The target is an HTH psq-type domain-containing protein from Massilia.

Target sequence: MLRNDQKAAIRQGFEMGFSDTRIARGVPDINHMQVYNYRHKLKIPTKDIVNRRYDIWTELIYKGVSISQIAKMYDVTENSIKVLLWKNRNISLVEAKARVLKLREENQQLELGDGIPSLGQLGLQFKPITPEDNTE

Starting nanobody, numbered sequentially along the chain: QVQLVESGGGLVQAGGSLRLSCAASGSIISFFDTGWYRQAPGKQRELVAAILLNGNINYADSVKGRFTISRDNAKNTVYLQMNSLKPGDTAVYYCNLGLELSSLNYEYWGQGTQVTVSS

This is the structural model for those sequences.
Amino acid sequence: MLRNDQKAAIRQGFEMGFSDTRIARGVPDINHMQVYNYRHKLKIPTKDIVNRRYDIWTELIYKGVSISQIAKMYDVTENSIKVLLWKNRNISLVEAKARVLKLREENQQLELGDGIPSLGQLGLQFKPITPEDNTE
Amino acid sequence: QVQLVESGGGLVQAGGSLRLSCAASGSIISFFDTGWYRQAPGKQRELVAAILLNGNINYADSVKGRFTISRDNAKNTVYLQMNSLKPGDTAVYYCNLGLELSSLNYEYWGQGTQVTVSS
């Protein structure tokens, strides 16, 4: 029987587009069949998880998260990310990386608003974006 | 539903060390930017250290070389190793998880753990 904290972590994994197997590695004391069964109980088809994954990958790339880091997060290869985003979202990683560099240059000229910076704002403000390459 | 529980605070002499832990439940920390903030009495909360999804690790200037942020994904826990503690490090330390996307906006805070450094 899944505990409520396990169920919450699993649902968050679905929102993030993680596979059942990937979620099971990240949530203590569960296996992938428990994640699969819970997803089917919630009537969430695999295609919804996969479509959400592609949208999340796209957003992470535009926030400057490297392809290698995304690959580690999702337990997939960098080539899989390249191929799947090209096929399913018509996104070229070369063009996306170039756009990220331009956006970061523009954001380096901006001051933060009032108050305490969030971790997301910190990442945008204080480091020049380095283009990701396949040697990493 | 998501809970962050800080531990490891306490009273320590100047020059001493403490290791703070932030255990997460109901979430998976590797999905997030993670960080430690602190707030001393009468002061605004300030960033201490962060591990960001984009690969950056950031430290406040006042703690560089003395503090180390790390995380253990298997234990779903973020750590702050604090060495060479000074009375000025006295504060409540807060763990933070965040992910700011157009489709998702997660932000979670712990309740804080007190660190007191005596001279």

All structures and binding outcomes here come from computation, and none has been measured.

## Mutant 1

With Ser30 to Met, Thr34 to Phe and Asn58 to Lys, the binder ranks better than the start. The contacts don't explain why. In CDR1, position 30 has no steady partner before or after, and position 34 still only grazes target Leu119. In CDR2, Lys58 sits more loosely on target Leu122 than Asn did, while framework Tyr37 loses its packing on target Leu119. All three edits carry forward, making this the incumbent.

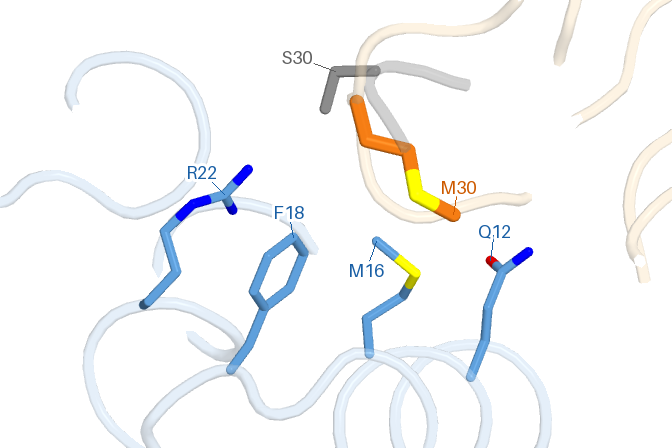
Ser30 to Met near target Gln12, Met16, Phe18 and Arg22, with the old side chain gray, the new one orange and target residues blue. Each close-up shows one of several predicted models, with close polar atoms joined by dashes; the text goes by what most predictions agree on, which may be fewer bonds.

## Mutant 2

Met30 to Tyr, Tyr106 to Asn and Tyr108 to His are together predicted to impair binding. The binder adopts a different pose, with Tyr30 against target Ala9, Gly26, Val27 and Pro28. CDR3, however, loses Tyr106's packing on target Gln12 and Met16, its hydrogen bond to target Glu15, and Tyr108's hydrogen bond to target Gln12. The shorter replacements may not reach that helix. The incumbent stays.

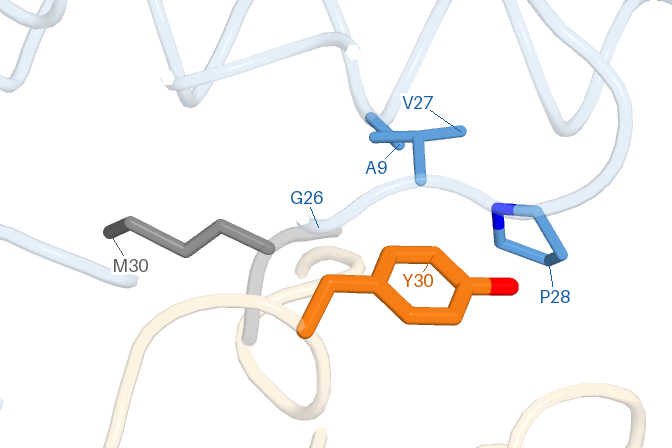
Met30 to Tyr by target Ala9, Gly26, Val27 and Pro28, with the old binder overlaid on the new pose.

## Mutant 3

Phe34 to Tyr, Ser103 to Lys and Leu104 to Lys rank far worse and are dropped. The model cannot place this binder reliably, so only the old contacts offer clues. Phe34 hardly engages the target, whereas Ser103 hydrogen-bonds to target Glu59 and, through backbone, Arg52. Leu104 rests on target Met16 and Ile56, a greasy patch that probably suits a charged lysine poorly.

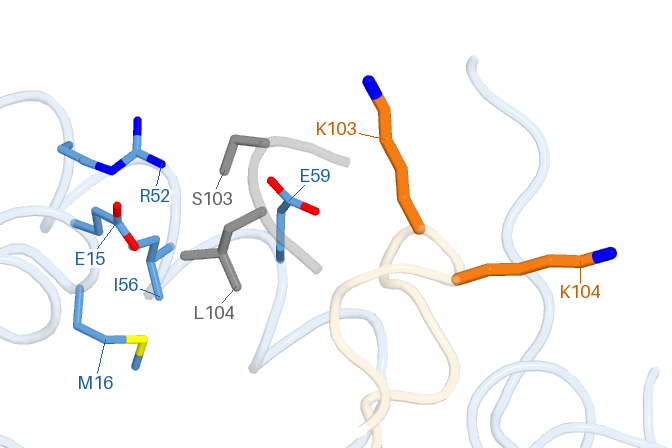
Ser103 to Lys and Leu104 to Lys on the incumbent's pose, near target Met16, Arg52, Ile56 and Glu59.

## Mutant 4

The modelled interaction gets much weaker with Asp33 to Thr, Leu97 to Phe and Ser103 to Pro, and no credible pose emerges. In the incumbent, which stays, Asp33 lies against target Leu119 and Leu97 brushes it, so two edits reshape the surroundings of one leucine. Proline also removes the hydroxyl available to target Glu59 and constrains the CDR3 backbone. Any of these could contribute.

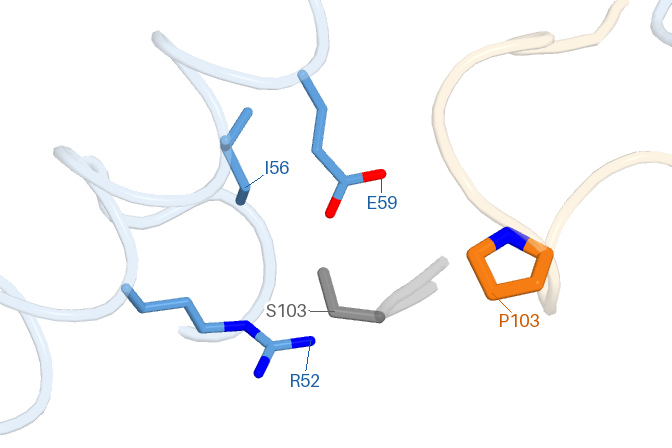
Ser103 to Pro on the incumbent's pose, beside target Arg52, Ile56 and Glu59.

## Mutant 5

Combining Ala50 to Glu, Leu53 to Met and Leu104 to Asp gives a mutant that badly underperforms in silico. It lacks a dependable pose and is set aside. Ala50 lies at the edge of target Leu119 and Leu122, and Leu104 covers target Met16 and Ile56, so both new acids may face the cost of shedding water against nonpolar surfaces. Leu53's backbone hydrogen bond to target Gln69 could in principle survive with methionine.

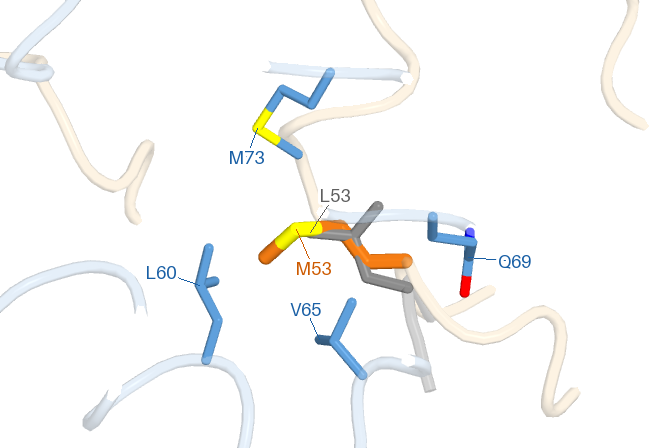
Leu53 to Met on the incumbent's pose, near target Leu60, Val65, Gln69 and Met73.

## Mutant 6

Phe34 to Tyr, Tyr106 to Arg and Tyr108 to Ile are expected to make a much weaker binder. Its placement is uncertain, and the incumbent remains. Arginine might pair with target Glu15, but it lacks the ring that Tyr106 lays on target Gln12 and Met16. Isoleucine's side chain cannot reproduce Tyr108's hydrogen bond to target Gln12. The added hydroxyl at position 34 cannot be judged separately.

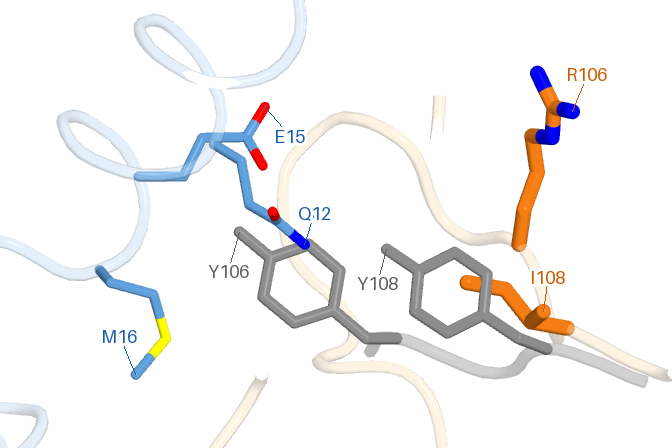
Tyr106 to Arg and Tyr108 to Ile on the incumbent's pose, facing target Gln12, Glu15 and Met16.

## Mutant 7

Ile28 to Asn, Leu53 to Ile and Leu104 to Val rank far below the incumbent and are discarded, with no trustworthy pose. Asparagine puts a polar group where Ile28 meets target Phe18. The other edits keep hydrophobicity but branch closer to the backbone, beside target Gln69 at position 53 and target Met16 and Ile56 at position 104. With Lys, Asp and Val all appearing in poorer mutants, position 104 may need leucine's reach as well as its greasiness.

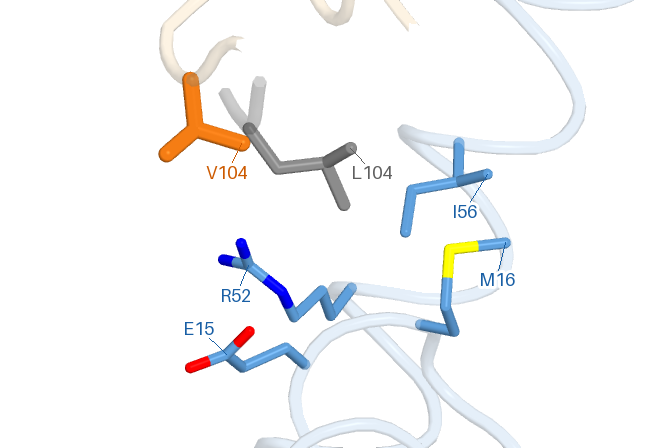
Leu104 to Val on the incumbent's pose, near target Glu15, Met16, Arg52 and Ile56.

## Mutant 8

Leu99 to Lys, Leu101 to Asp and Tyr106 to Ala are predicted to impair binding severely. No convincing complex forms, and the edits are left behind. Together they strip much of CDR3's nonpolar surface: Leu99 contacts target Met16, Leu101 nestles among target Ile56, Glu59 and Lys63, and Tyr106 spans target Gln12, Glu15 and Met16. Leu101 probably uses the hydrocarbon stems of its charged neighbours, which aspartate would match poorly.

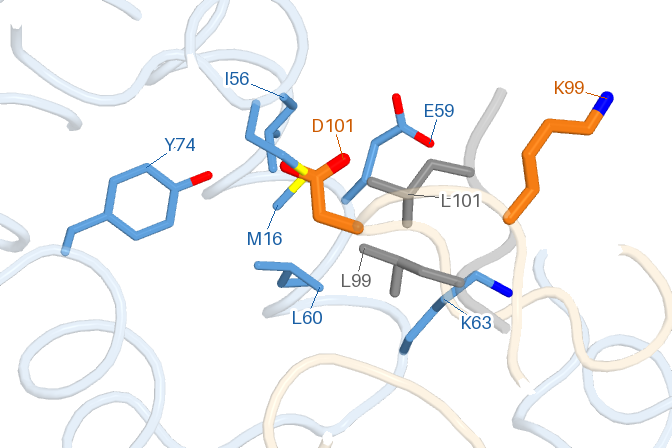
Leu101 to Asp and Leu99 to Lys on the incumbent's pose, near target Met16, Ile56, Glu59 and Lys63.

## Mutant 9

With Phe31 to Pro, Asn56 to Asp and Ser103 to Arg, the mutant outperforms the incumbent in silico. Pro31 keeps the contact with target Met73 and adds target Met16. Asp56 turns a glancing contact with target Arg104 into a salt bridge. Arg103 looks less helpful, giving up serine's hydrogen bonds and approaching the like charge of target Arg52. Its tolerance here suggests that positive charge at 103 was not by itself the trouble in mutant 3.

Elsewhere, binder Tyr37 regains target Leu119, Asn54 gains packing on target Val65, and Glu100 hydrogen-bonds to target Ser118, while Tyr106 leaves target Met16. No single edit can take the credit, and all three enter the new incumbent.

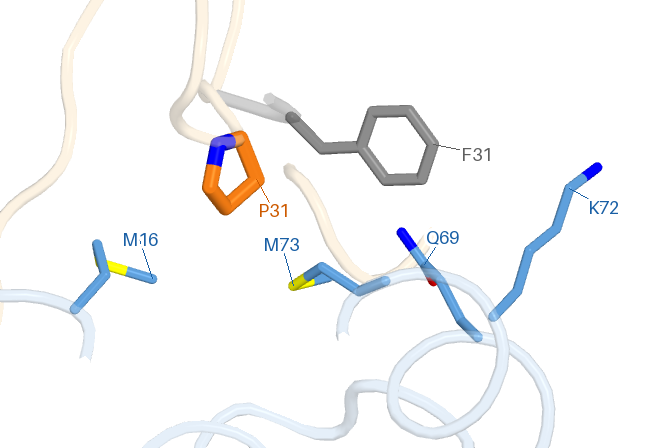
Phe31 to Pro beside target Met16, Gln69, Lys72 and Met73.

## Mutant 10

Pro31 to Ser, Leu52 to Phe and Ser102 to Leu make the modelled interaction far weaker, leaving the pose unresolved. Serine offers target Met16 and Met73 less nonpolar surface than proline, and phenylalanine may crowd target Leu122, where Leu52 sits. Ser102 hydrogen-bonds to target Glu59 through both backbone and side chain, and leucine has no hydroxyl to offer. None is kept.

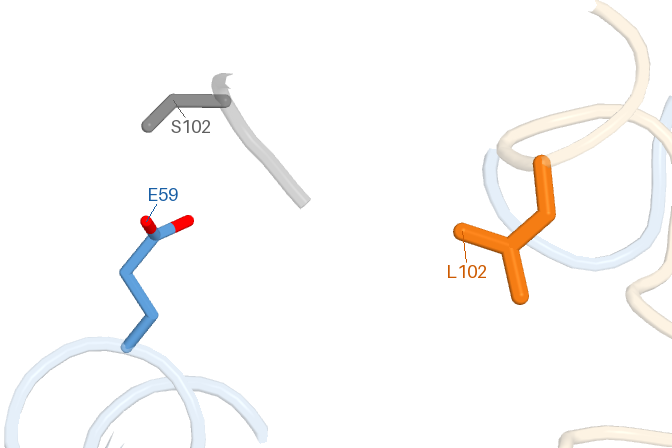
Ser102 to Leu on the incumbent's pose, next to target Glu59.

## Mutant 11

A much weaker binder is expected from Asp33 to Leu, Leu53 to Phe and Asp56 to Ala. The model finds no reliable arrangement, so the incumbent holds. Alanine cannot form the salt bridge to target Arg104. The other edits add bulk where Asp33 meets target Leu119 and Leu53 meets target Val65, so even a greasier side chain may fit these nonpolar partners poorly.

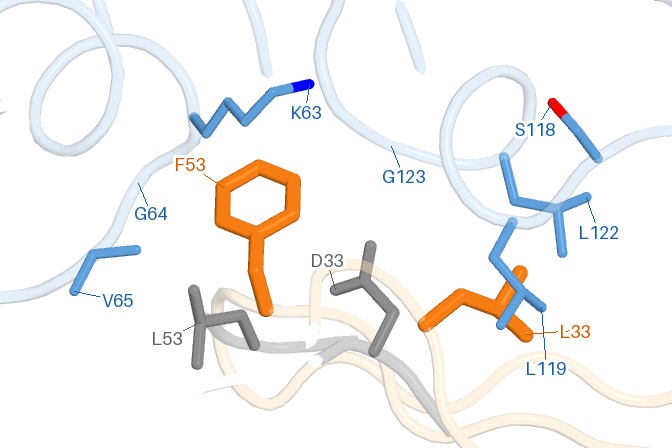
Leu53 to Phe and Asp33 to Leu on the incumbent's pose, near target Gly64, Val65, Leu119 and Leu122.

## Mutant 12

Leu52 to Ile, Leu99 to Pro and Tyr106 to Trp rank much worse, with no settled pose, and are not retained. Isoleucine changes the shape presented to target Leu122. Leu99 now only skims target Met16, so proline may matter more for its effect on the loop. Tryptophan could still cover target Gln12, but lacks the hydroxyl that tyrosine offers target Glu15.

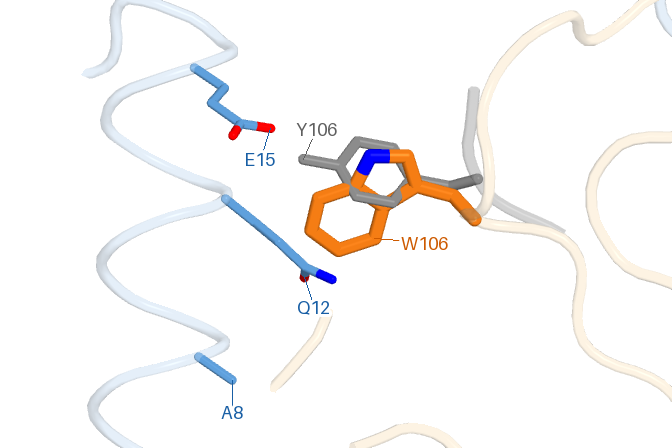
Tyr106 to Trp on the incumbent's pose, by target Ala8, Gln12 and Glu15.

## Mutant 13

Asp56 to Asn, Glu100 to Lys and Tyr106 to Ile underperform in silico by a wide margin. Asn56 loses the salt bridge to target Arg104. Lys100 only grazes target Lys63, Gly120 and Gln121, where glutamate packed against Gly120 and hydrogen-bonded to Ser118 and, through backbone, Lys63. Ile106 still covers target Gln12 but drops the bond to Glu15.

The pose shifts, bringing binder Ser27 onto target Val27 and Leu47 onto target Ile116, while Tyr37 loses target Ile116 and its hydrogen bond to the Pro117 backbone. The new packing apparently cannot replace the polar links, and the incumbent stays.

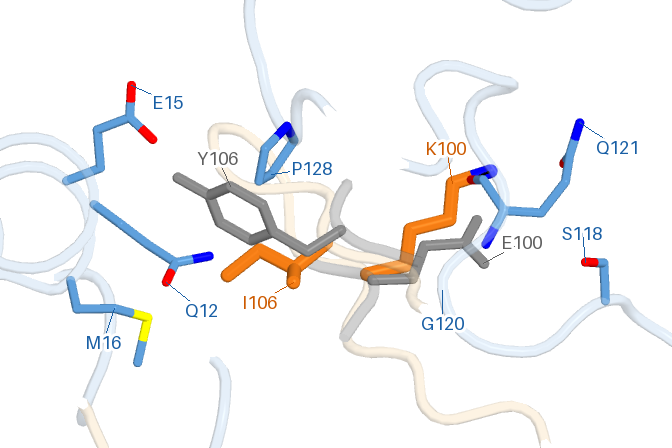
Glu100 to Lys and Tyr106 to Ile, with target Gln12, Glu15, Ser118, Gly120 and Gln121.

## Mutant 14

Binding is predicted to be heavily impaired by Leu52 to Phe, Leu101 to Arg and Tyr108 to Thr. The mutant cannot be positioned with confidence and is dropped. Arginine could attract target Glu59, but brings charge to Leu101's seat beside target Ile56 and Lys63. Threonine may be too short to reach target Gln12 as Tyr108 does, and phenylalanine again enlarges the side chain facing target Leu122.

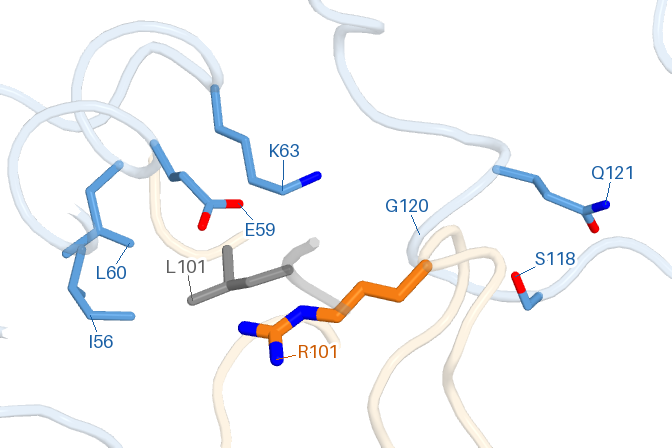
Leu101 to Arg on the incumbent's pose, near target Ile56, Glu59, Leu60 and Lys63.

## Mutant 15

For Gly35 to Asn, Leu101 to Arg and Tyr106 to His, the modelled interaction is much weaker and the pose indeterminate. Asparagine adds a side chain where Gly35 just reaches target Leu119, and histidine may fall short of Tyr106's partner, target Glu15. Neither charge has done well at position 101, suggesting a nonpolar preference near target Ile56, though never in isolation. The incumbent is unchanged.

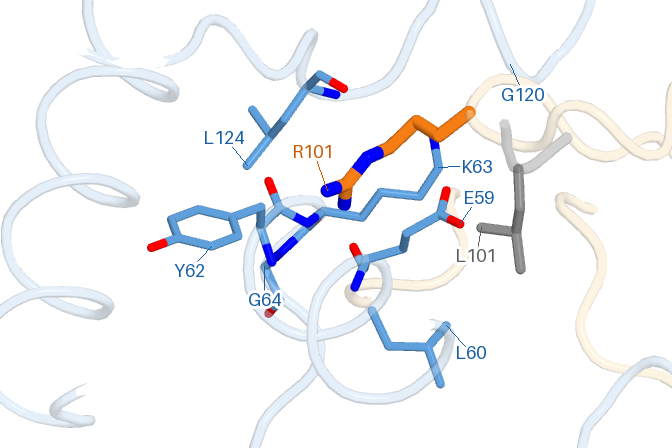
Leu101 to Arg on the incumbent's pose, near target Glu59, Tyr62, Lys63 and Gly64.

## Mutant 16

Leu52 to Tyr, Asn54 to Ile and Asn96 to Ser rank far worse and yield no dependable complex, so they are discarded. Asn54 fits against target Gly64 and Val65 and hydrogen-bonds to the target's Lys63 backbone, which isoleucine's side chain cannot do. Tyrosine may be too bulky against target Leu122. Asn96 has only marginal contact with target Leu119, so the contacts say little about that edit.

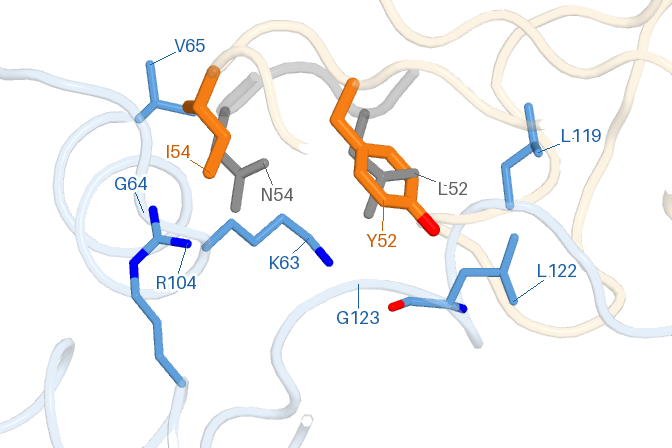
Asn54 to Ile and Leu52 to Tyr on the incumbent's pose, near target Lys63, Gly64, Val65 and Leu122.

## Mutant 17

Ile29 to Val, Pro31 to Asp and Leu53 to Ile are expected to give a far weaker binder. No pose is well supported, and the incumbent stands. Valine may underfill Ile29's pocket among target Phe18, Ile23 and Val27, while isoleucine alters Leu53's fit on target Val65. Aspartate puts charge by target Met16 and Met73, at a position where the incumbents have carried nonpolar Phe or Pro.

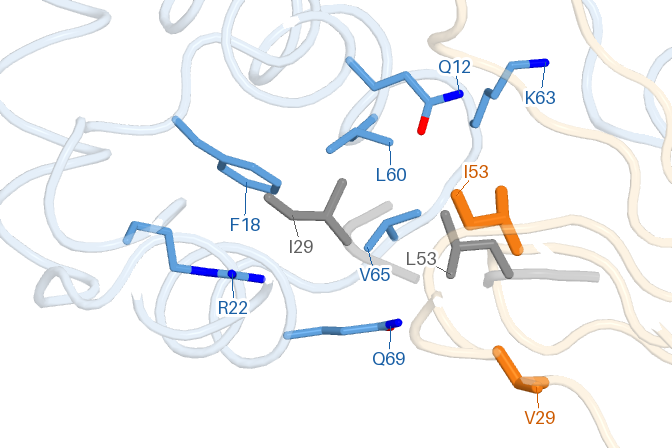
Ile29 to Val and Leu53 to Ile on the incumbent's pose, with target Phe18, Val65 and Gln69.

## Mutant 18

With Ile29 to Trp, Tyr106 to Lys and Tyr108 to Gln, the binder underperforms sharply in silico. It has no reliable pose and is not kept. Tryptophan may overfill the pocket of target Phe18, Ile23 and Val27. Lysine and glutamine can form hydrogen bonds, but these flexible chains probably mimic the tyrosines poorly at target Gln12 and Glu15.

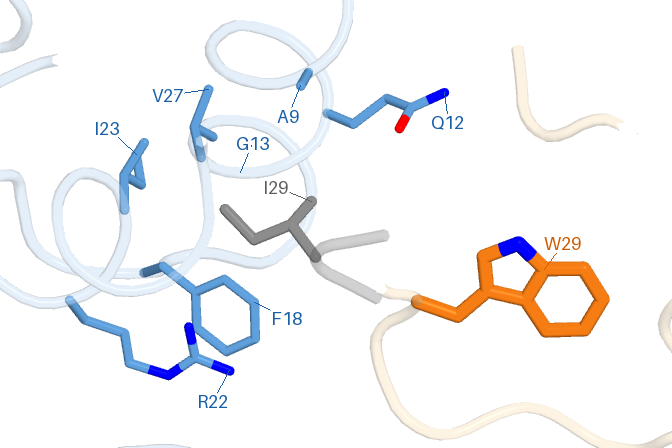
Ile29 to Trp on the incumbent's pose, among target Phe18, Arg22, Ile23 and Val27.

## What the predictions favor

The best design is mutant 9, which ranks far better than the start and has a confidently predicted interface. It carries Ser30 to Met, Phe31 to Pro, Thr34 to Phe, Asn56 to Asp, Asn58 to Lys and Ser103 to Arg.

Its sequence: QVQLVESGGGLVQAGGSLRLSCAASGSIIMPFDFGWYRQAPGKQRELVAAILLNGDIKYADSVKGRFTISRDNAKNTVYLQMNSLKPGDTAVYYCNLGLELSRLNYEYWGQGTQVTVSS

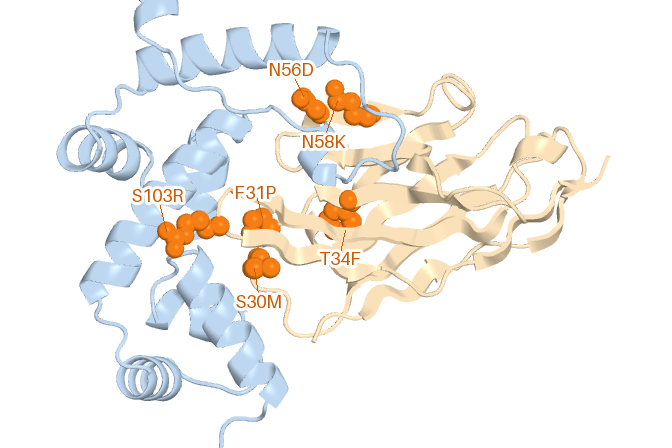
The final complex, with the target pale blue, the binder pale orange and side chains that differ from the start as orange spheres.

Because edits always came in groups, preferences at single positions are inferences. The predictions favor snug nonpolar side chains in CDR1: Ile29 among target Phe18, Ile23 and Val27, Met30 on target Gln12 and Met16, and Pro31 on target Met16 and Met73. They favor leucine at binder positions 52, 53, 101 and 104, against target Leu122, Val65, Ile56 and Met16 respectively. The target's Ile116 to Leu122 stretch also rests on binder Asp33 and framework Tyr37, Gln44, Arg45 and Leu47.

The favored polar groups are an acid at binder 56 for target Arg104, Asn54 for the target's Lys63 backbone, Glu100 for target Ser118, and Ser102 for target Glu59. Tyrosines at binder 106 and 108 serve target Glu15 and Gln12. Binder Arg103 is tolerated beside target Arg52, with no evidence that it helps.

The predictions argue against putting charge on the nonpolar patches, removing these hydrogen-bonding groups, or changing the size or branching of side chains that already fit, especially aromatics at binder position 52.